The target is a winged helix-turn-helix transcriptional regulator from Floccifex, or possibly one domain of it.

Target sequence: MSDNFIEKFDDLVIEQYYENKNTIRDFFERTSMNEYVALKEISKHHNDEKIYLKDLAKTMQISYQALAQIIRNLKDKGYVNWTYDGDGKEGTYIEISEDGLNLLSSQKEFLKQYYSKILKVFGKDKLFQLLSLLHELQMVMHENRGDE

Starting minibinder: PPSEKVQKALDILDFDKIDLKIFHGSRGSLGDAISAFFDIVGIKAKALEYFSPDDDDEDTDEVLVDILFYLVLSYFVVLQALRRQRRRRR

Backbone model:
């Protein structure tokens, strides 16, 4: 493999990063990816079920401190309510706000509109082919690990 | 209500679990990001066994749109991790 090929490959990776960053940025205009995932997890409990910070951290398999920063950002943006349990037994709990529910709904609508257009232009046939080829590559790599 | 084939595909896809794979892949090493990408590809490939490119109902289209979005997102997670690794070498 020539040095010129390696340099062109590196340039392609940088170009792909910036192209995809711009596309992804529109979806994550109001939240980070981490905040979006946390907000979706909290929304499963919007029907009168409280979720405690320690239990959410366990579900998401991250530290209490890392989750607390994500929840603080969501609270500051108005997407969750972060409340002390009055009995003091389990600590604090999180509830999704009306603004948080509206954000998730608008993000779902944006996803539908944009990626439906992309799917129509790209084509269902090509999506099936792409995933099939990626899966086949994964299987070939696994079968030829070289530790047999 | 979704058709039986769409429901079976949704059961395999388990988008909540895919969200967590994306979350952890984005916070991890390049190896974690690549592992998350191929895990998600494998899940989607199994779910696509229930569909044909000729299917033309709204519920199927919604699933395919979600599949496309998560493919793009998981690819971006890998690109992001590659960028972080190159920065550390500088």
């Amino acid at each position: 493999m020539s040095d010129n090929f390696i340099e062109k490959f590196d340039d392609l990776v940088i170009e792909q990063y910036y192209e995809n960053k711009n596309t992804i940025r529109d979806f994550f205009e109001r939240t980070s990816m981490n905040e979006y995932v946390a907000l979706k997890e909290i929304s499963k409990h919007h029907n009168d079920e409280k979720i405690y910070l320690k239990d959410l951290a366990k579900t998401m398999q991250i530290s209490y401190q890392a989750l607390a920063q994500i929840i603080r950002n969501l609270k500051d943006k108005g997407y969750v309510n972060w409340t002390y349990d009055g009995d003091g037994k389990e600590g604090t709990y999180i509830e999704i706000s009306e603004d948080g529910l509206n954000l998730l709904s608008s993000q779902k609508e944006f996803l539908k509109q944009y990626y439906s257009k992309i799917l129509k232009v790209f084509g269902k046939d090509k999506l099936f082919q792409l995933l099939s080829l990626l899966h086949e590559l994964q299987m070939v790599m696994h079968e030829n690990r070289g530790d047999e | 209500p979704p058709s039986e084939k769409v429901q079976k595909a949704l059961d395999i896809l388990d988008f909540d679990k895919i969200d967590l794979k994306i979350f952890h892949g984005s916070r991890g090493s390049l190896g974690d990001a690549i592992s998350a990408f191929f895990d998600i590809v494998g899940i989607k490939a199994k779910a696509l066994e229930y569909f044909s490119p000729d299917d033309d109902d709204e519920d199927t289209d919604e699933v395919l749109v979600d599949i496309l979005f998560y493919l793009v997102l998981s690819y971006f997670v890998v690109l992001q991790a590659l960028r972080r690794q190159r920065r550390r070498r500088r």

Every structure and outcome described here is a computational prediction, not a measurement.

What happens when the starting binder takes the mutations F51R + L64I + Y75N?

Prediction: It ranks far worse, and the starting design remains the current lead. Originally, the binder's loop residue F51 and helix 4 residue L64 both rest against target F128, while Y75, further along helix 4, hydrogen-bonds to target Q16. The mutant cannot be placed reliably on the target, so its contacts cannot single out a cause.

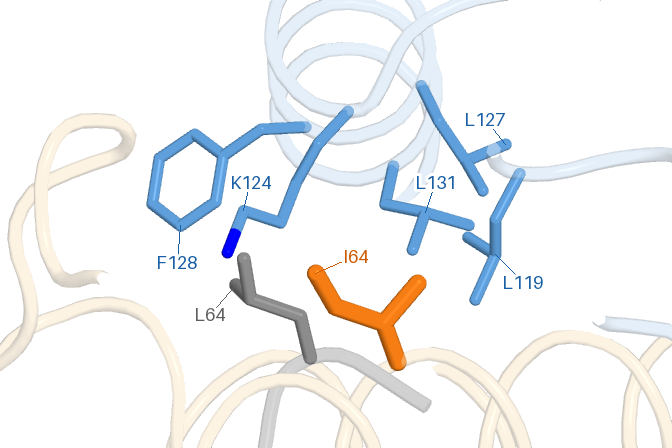
L64I near target K124 and F128, with the old side chain gray, the new one orange and target residues blue. In every panel, a dashed line is a polar contact in that particular model; the text follows the consensus of the predictions, so the two can differ.

How does the starting design fare with K44L + E62N + V72H?

Prediction: The mutant outperforms it in silico and becomes the current lead. In binder helix 3, L44 keeps the lysine's contact with target L131, a nonpolar partner for leucine. In helix 4, N62 gives up a salt bridge to target K112. H72 retains valine's contact with target Y115, reaches T23, and hydrogen-bonds to N20 and Y115. Those bonds are a plausible benefit, though this trial cannot apportion credit.

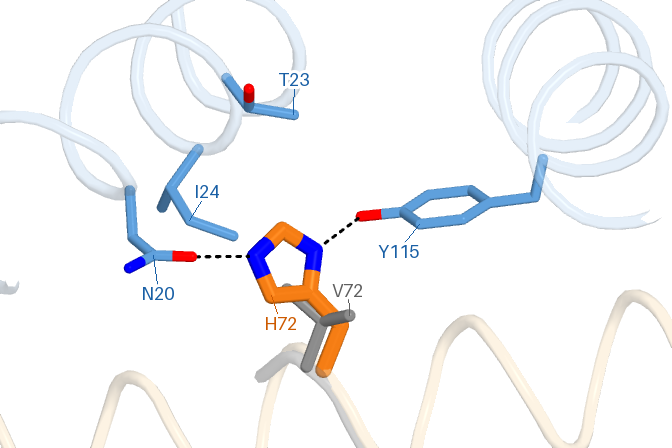
V72H among target N20, T23, I24 and Y115.

What does F38I + L68Y + L79D do to this new lead?

Prediction: Computed binding goes down. In binder helix 3, I38 loses phenylalanine's contact with target M141 and the backbone hydrogen bond to Q138. In helix 4, Y68 trades target L119 for L127, while D79 only grazes Y17, where leucine lay against Q16, Y17 and N20. Nearby, binder Y75 and F76 also lose contacts, suggesting that a short, charged side chain unsettles this stretch.

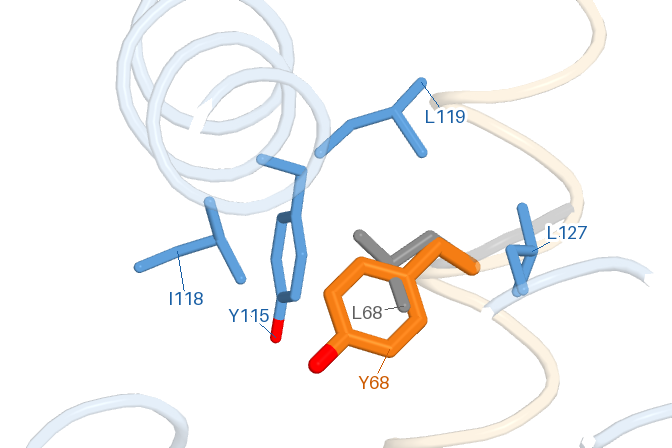
L68Y beside target Y115, I118, L119 and L127.

Does H24Q + S26Y + L82V change the ranking?

Prediction: It stays about the same, so the current lead stands. In binder helix 2, Q24 preserves histidine's hydrogen bond to the backbone of target M60, as an amide can. Y26 replaces serine's hydrogen bond to target N34 with packing against M33 and N34. In helix 4, the shorter V82 keeps target V13 but no longer reaches F9.

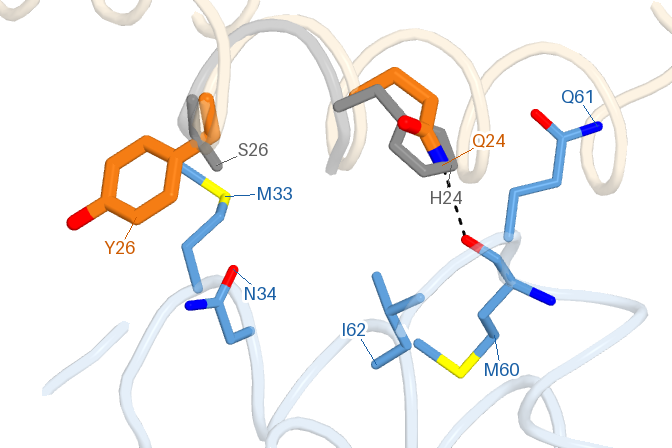
H24Q and S26Y with target M33, N34, M60 and Q61.

Where does F51R + D56R + F76L leave the design?

Prediction: It comes out behind the current lead. In the binder's loop, R51 still meets target F128, and position 56 stays at the fringe of K124. In helix 4, L76 keeps target Y17, N20 and K21 but loses I24. Reduced packing may matter, as may added positive charge near a lysine. F51R has now featured in both this setback and the first, though never alone.

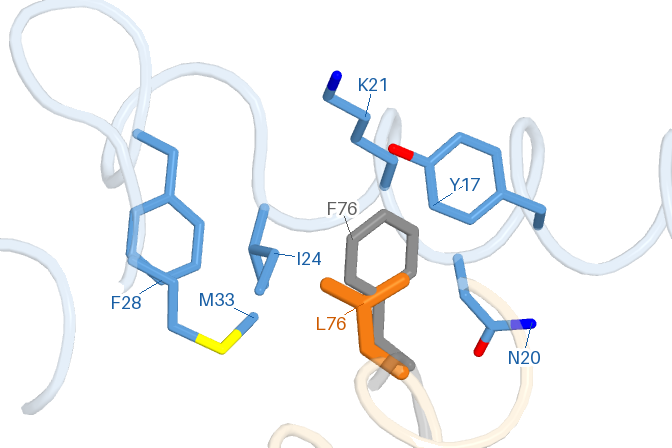
F76L against target Y17, N20, K21 and I24.

What about S26D + Q80E + R90Y?

Prediction: Computed binding holds level, and the mutations are set aside. D26 in binder helix 2 exchanges the hydrogen bond to target N34 for contact with M33. E80 in helix 4 sits more firmly against target Y17 than glutamine did. Position 90, at the binder's tip, has no lasting target contact either way. These positions appear permissive.

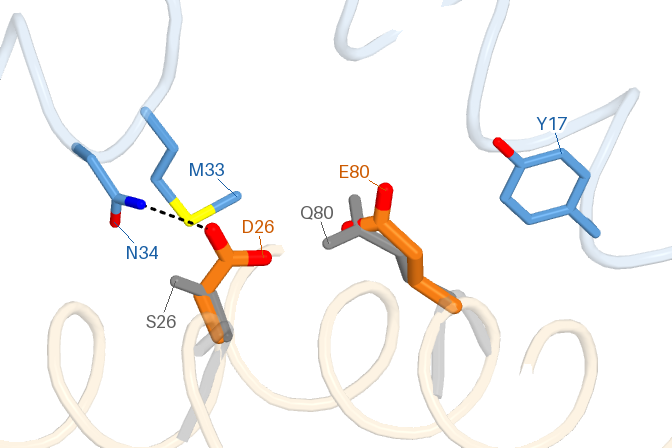
S26D and Q80E near target M33, N34 and Y17.

How does F38L + V65G + F69Y compare?

Prediction: It ties with the current lead, which is kept. Binder L38 loses target M141 and the backbone bond to Q138. In helix 4, glycine removes the valine side chain that lay against target Y115 and S116, and Y69 holds L111 and Y115 but lets go of F27. Binder L64 and L71 pick up target L127 and L134, which may compensate.

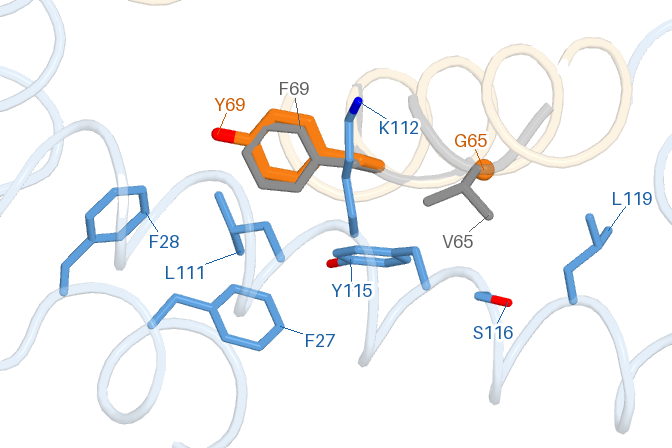
F69Y and V65G around target F27, L111, Y115 and S116.

What follows from A45W + L71N + Y75M?

Prediction: The design ranks much as before and is not adopted. In binder helix 3, the large W45 extends alanine's contact with target H135 to L131 and S132. In helix 4, polar N71 only skims target L130 and L131, which leucine covered, and M75 cannot make tyrosine's hydrogen bond to Q16. Gains and losses may cancel.

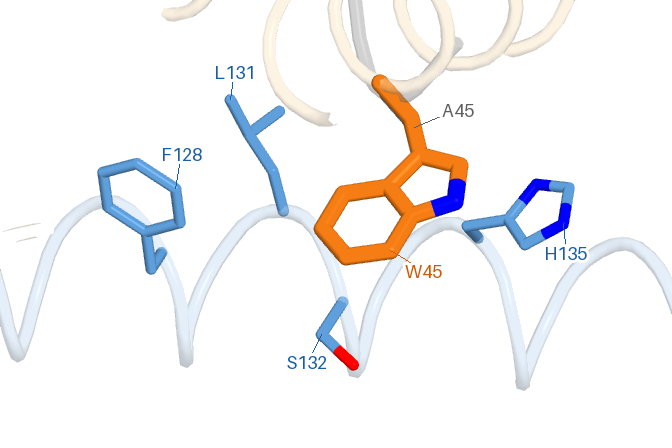
A45W beside target L131, S132 and H135.

Which way does H24K + L44R + S52K move the design?

Prediction: It underperforms the current lead in silico. Binder K24 loses the hydrogen bond to target M60 and the contact with Q61. R44 abandons target L131, while loop position 52 remains marginal to F128. Position 44 is a reasonable suspect: the earlier gain removed a positive charge there, and this setback restores one beside a hydrophobic residue.

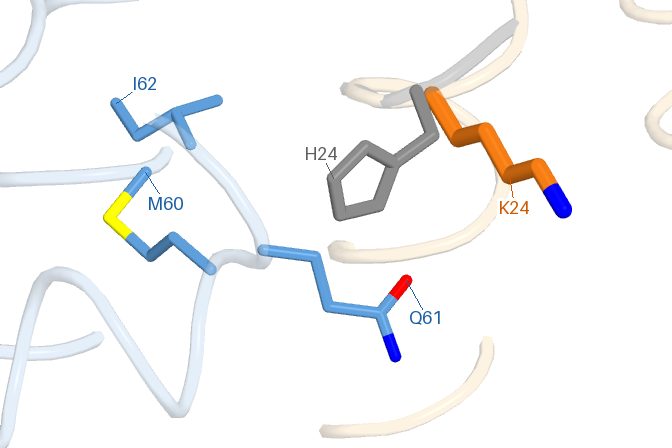
H24K near target M60, Q61 and I62.

What if helix 4 carries L64F + V65Q + R83Y?

Prediction: There is no real change, and the current lead stays. Binder F64 adds target L119 to K124 and F128, although binder F51 loses its own contact with F128. Q65 meets target Y115 and S116 as valine did. Y83 preserves arginine's hydrogen bond to target Y18 and adds I14. Extra contacts alone do not guarantee a better rank.

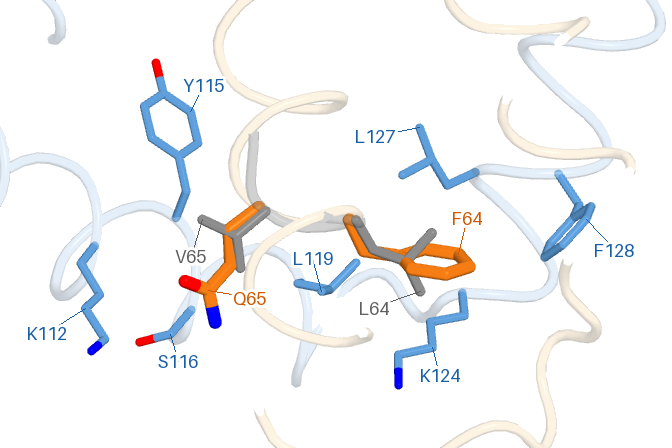
V65Q and L64F with target Y115, S116, L119, K124 and F128.

What is the effect of F38W + L82Y + R83M?

Prediction: This is a better predicted binder, and it becomes the current lead. Binder W38 keeps target Q138 and M141 and spreads its larger ring onto L134 and L137. Late in helix 4, Y82 retains target F9 and V13 while its hydroxyl allows a hydrogen bond to D10. M83 gives up the bond to target Y18 but lies against I14 and Y17. Broader hydrophobic coverage probably helps, though the credit belongs to the set.

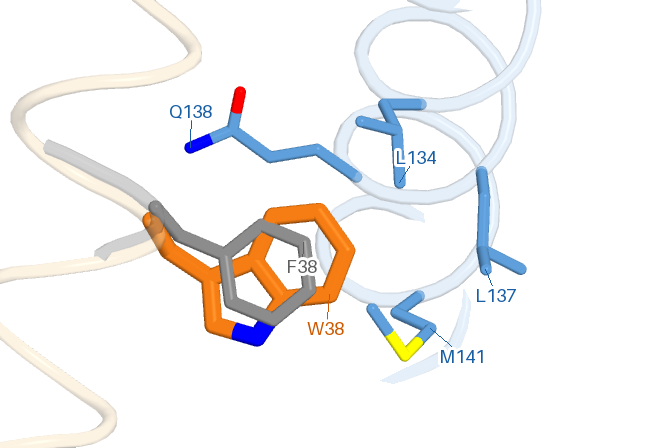
F38W against target L134, L137, Q138 and M141.

Building on that lead, what does D19N + P53L + L71M bring?

Prediction: The two designs rank about equally, so the current lead is retained. In binder helix 2, uncharged N19 loses the salt bridge to target K40 and touches V37 instead. L53 in the loop matches proline's contacts with target K124, D125 and F128. Flexible M71 adds L127 to target L130 and L131. The salt bridge looks dispensable in this combination.

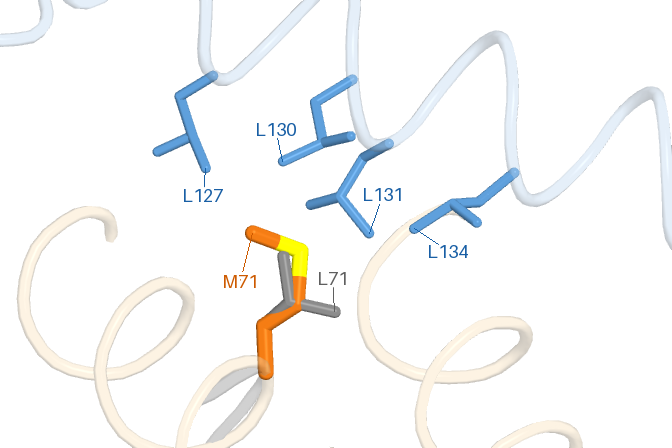
L71M among target L127, L130, L131 and L134.

How about D16E + L48M + L71V?

Prediction: Computed binding is essentially unchanged, and nothing is carried forward. In binder helix 2, E16 keeps the salt bridge to target K44 but comes near the like-charged target E41. M48 in helix 3 adds target L127 to F128 and L131, while the smaller V71 loses L130. This hydrophobic patch seems to accept several nonpolar shapes.

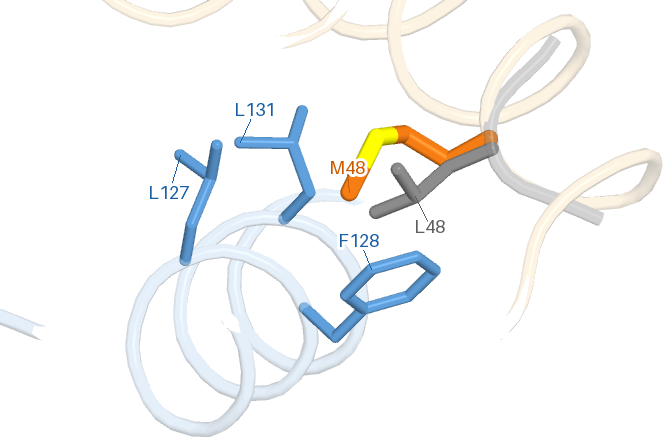
L48M beside target L127, F128 and L131.

What results from D16S + P53V + D55E?

Prediction: The mutant draws level with the current lead without replacing it. Binder S16 swaps the salt bridge to target K44 for a hydrogen bond. In the loop, V53 keeps target D125 and F128 but loses K124. E55 retains the backbone hydrogen bond to K124, a kind of contact that can survive a change of side chain.

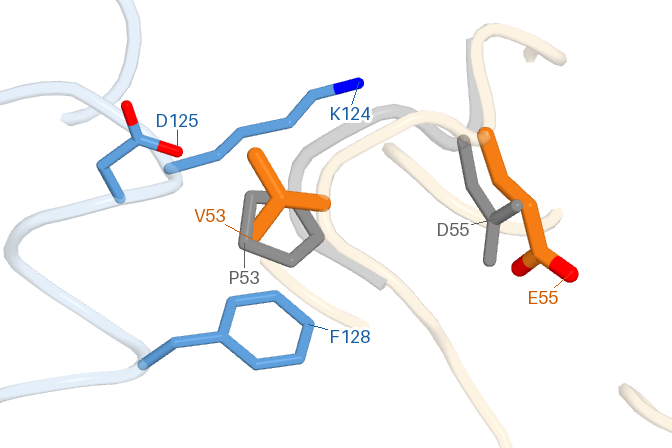
P53V and D55E near target K124, D125 and F128.

How does the binder respond to D19R + E58P + L68N?

Prediction: It ranks neither better nor worse, leaving the current lead in place. Binder R19 lies against target V37 and K40, replacing a salt bridge with neighbouring positive charges. In helix 4, P58 drops a marginal contact with target K112, and polar N68 keeps Y115 but trades I118 and L119 for L127. The contacts do not explain why these unfavorable-looking changes are tolerated.

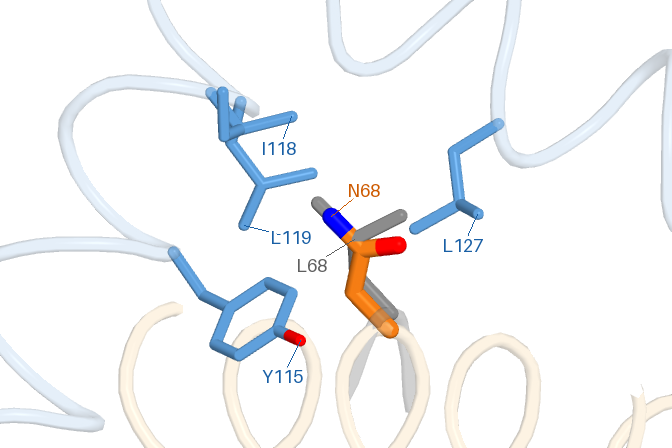
L68N with target Y115, I118, L119 and L127.

What comes of G42S + F51L + H72V?

Prediction: The outcome is about even, and the current lead keeps H72. Position 42 in binder helix 3 still only brushes target H135 and Q138, and L51 preserves a nonpolar contact with F128. Returning to V72 removes the hydrogen bonds to target N20 and Y115. They are apparently not essential here, which cautions against crediting histidine alone for the earlier gain.

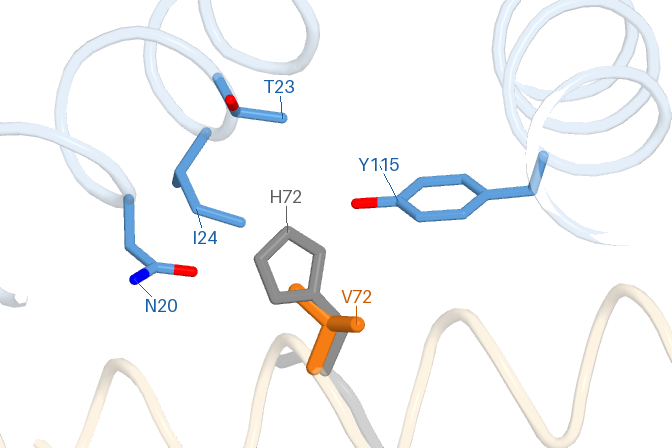
H72V near target N20, T23, I24 and Y115.

Where does H24K + L71I + F76W land?

Prediction: It comes out level, so the current lead is unchanged. Binder K24 again loses the bond to target M60, and I71 keeps L131 but not L130. W76 covers target Y17, N20, K21 and I24 as phenylalanine does, losing M33. Since H24K is tolerated here, its earlier companions L44R and S52K look more suspect, although the backgrounds differ.

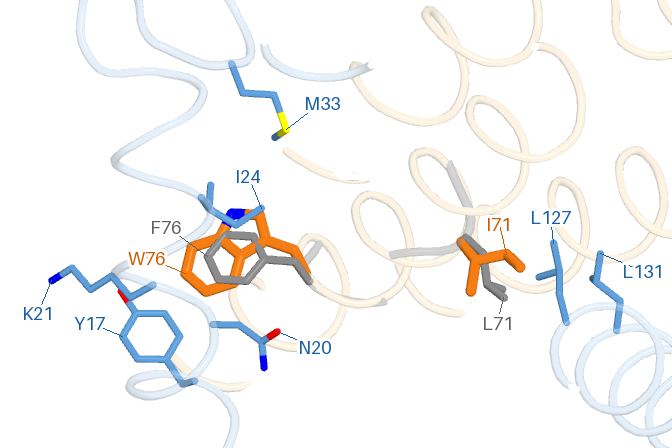
F76W and L71I with target Y17, N20, K21, I24 and L131.

What does S52E + L73I + Q80K do?

Prediction: Computed binding stays roughly where it is, and the current lead holds. Binder E52, like serine, hardly meets target F128. In helix 4, I73 shifts from target F28 and M33 to I24, exchanging nonpolar partners. K80 rests against target Y17, as glutamate did earlier, so position 80 appears to accept either charge.

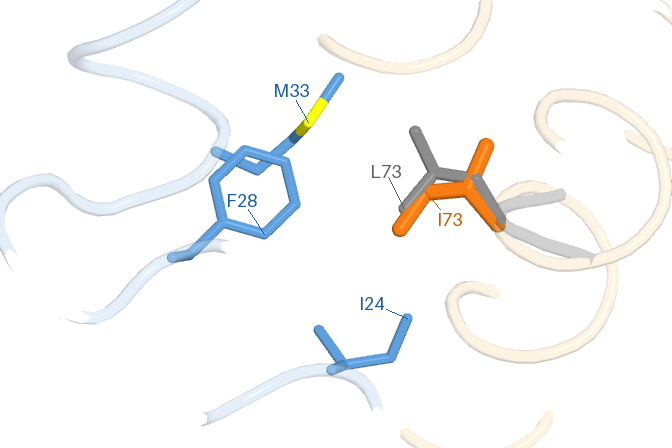
L73I among target I24, F28 and M33.

How does D16N + P53Y + L71I fare?

Prediction: It performs on a par with the current lead in silico and is not taken up. Binder N16 hydrogen-bonds to target K44 in place of the salt bridge. Y53 meets target K124, D125 and F128 just as proline does, and I71 again keeps only L131. Neither the charge at 16 nor the proline at 53 seems required.

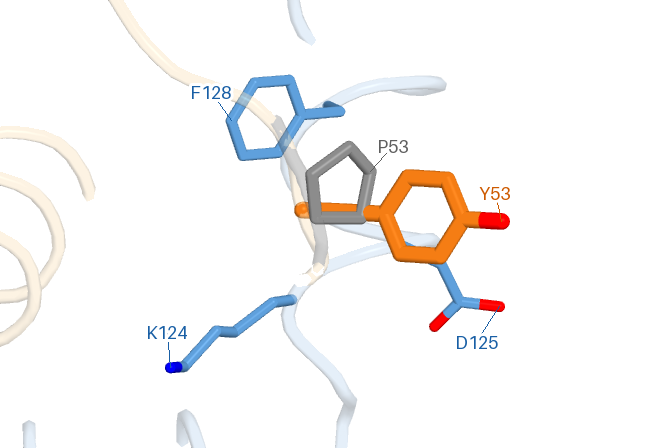
P53Y beside target K124, D125 and F128.

The best design overall carries K44L + E62N + V72H and F38W + L82Y + R83M. It ranks better than the start, and its interface is predicted with confidence.

Final sequence: PPSEKVQKALDILDFDKIDLKIFHGSRGSLGDAISAFWDIVGILAKALEYFSPDDDDEDTDNVLVDILFYLHLSYFVVLQAYMRQRRRRR

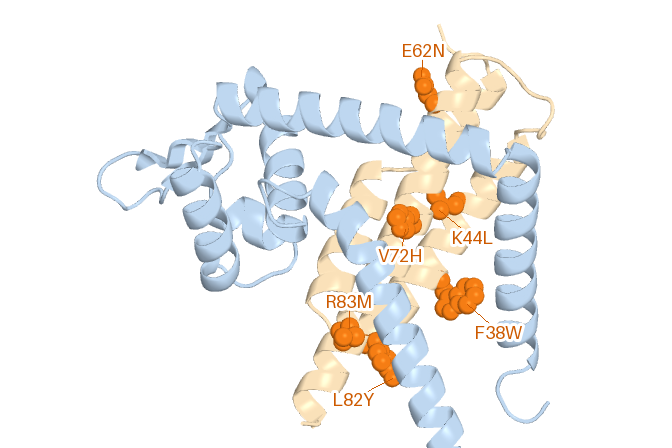
The final complex, with the target pale blue, the binder pale orange and side chains that differ from the start as orange spheres.

What, then, does this target want? The predictions favor broad nonpolar coverage by binder helices 3 and 4 and the loop between them. That means a large aromatic at 38 against target L134, L137 and M141, and hydrophobic side chains at 44, 48, 51 and 64 around target F128 and L131. Further along helix 4, they favor an aromatic at 76 and leucine at 79 against target Y17 and N20, with Y82 and M83 covering F9, V13 and I14. Binder F23 in helix 2 supplies further packing around target V37, M60 and I62, but its importance is untested.

The hydrogen bonds from binder H72 and Y82 accompany predicted gains, though neither is shown to be necessary. The salt bridges from binder D16 and D19 appear optional, and positions 26, 53, 71 and 80 tolerate varied side chains.

The predictions argue against charge on the hydrophobic contacts, particularly arginine at binder 44 or 51 and aspartate at 79, and against a smaller side chain at 76. Each of these warnings is an inference from mutations tested in groups.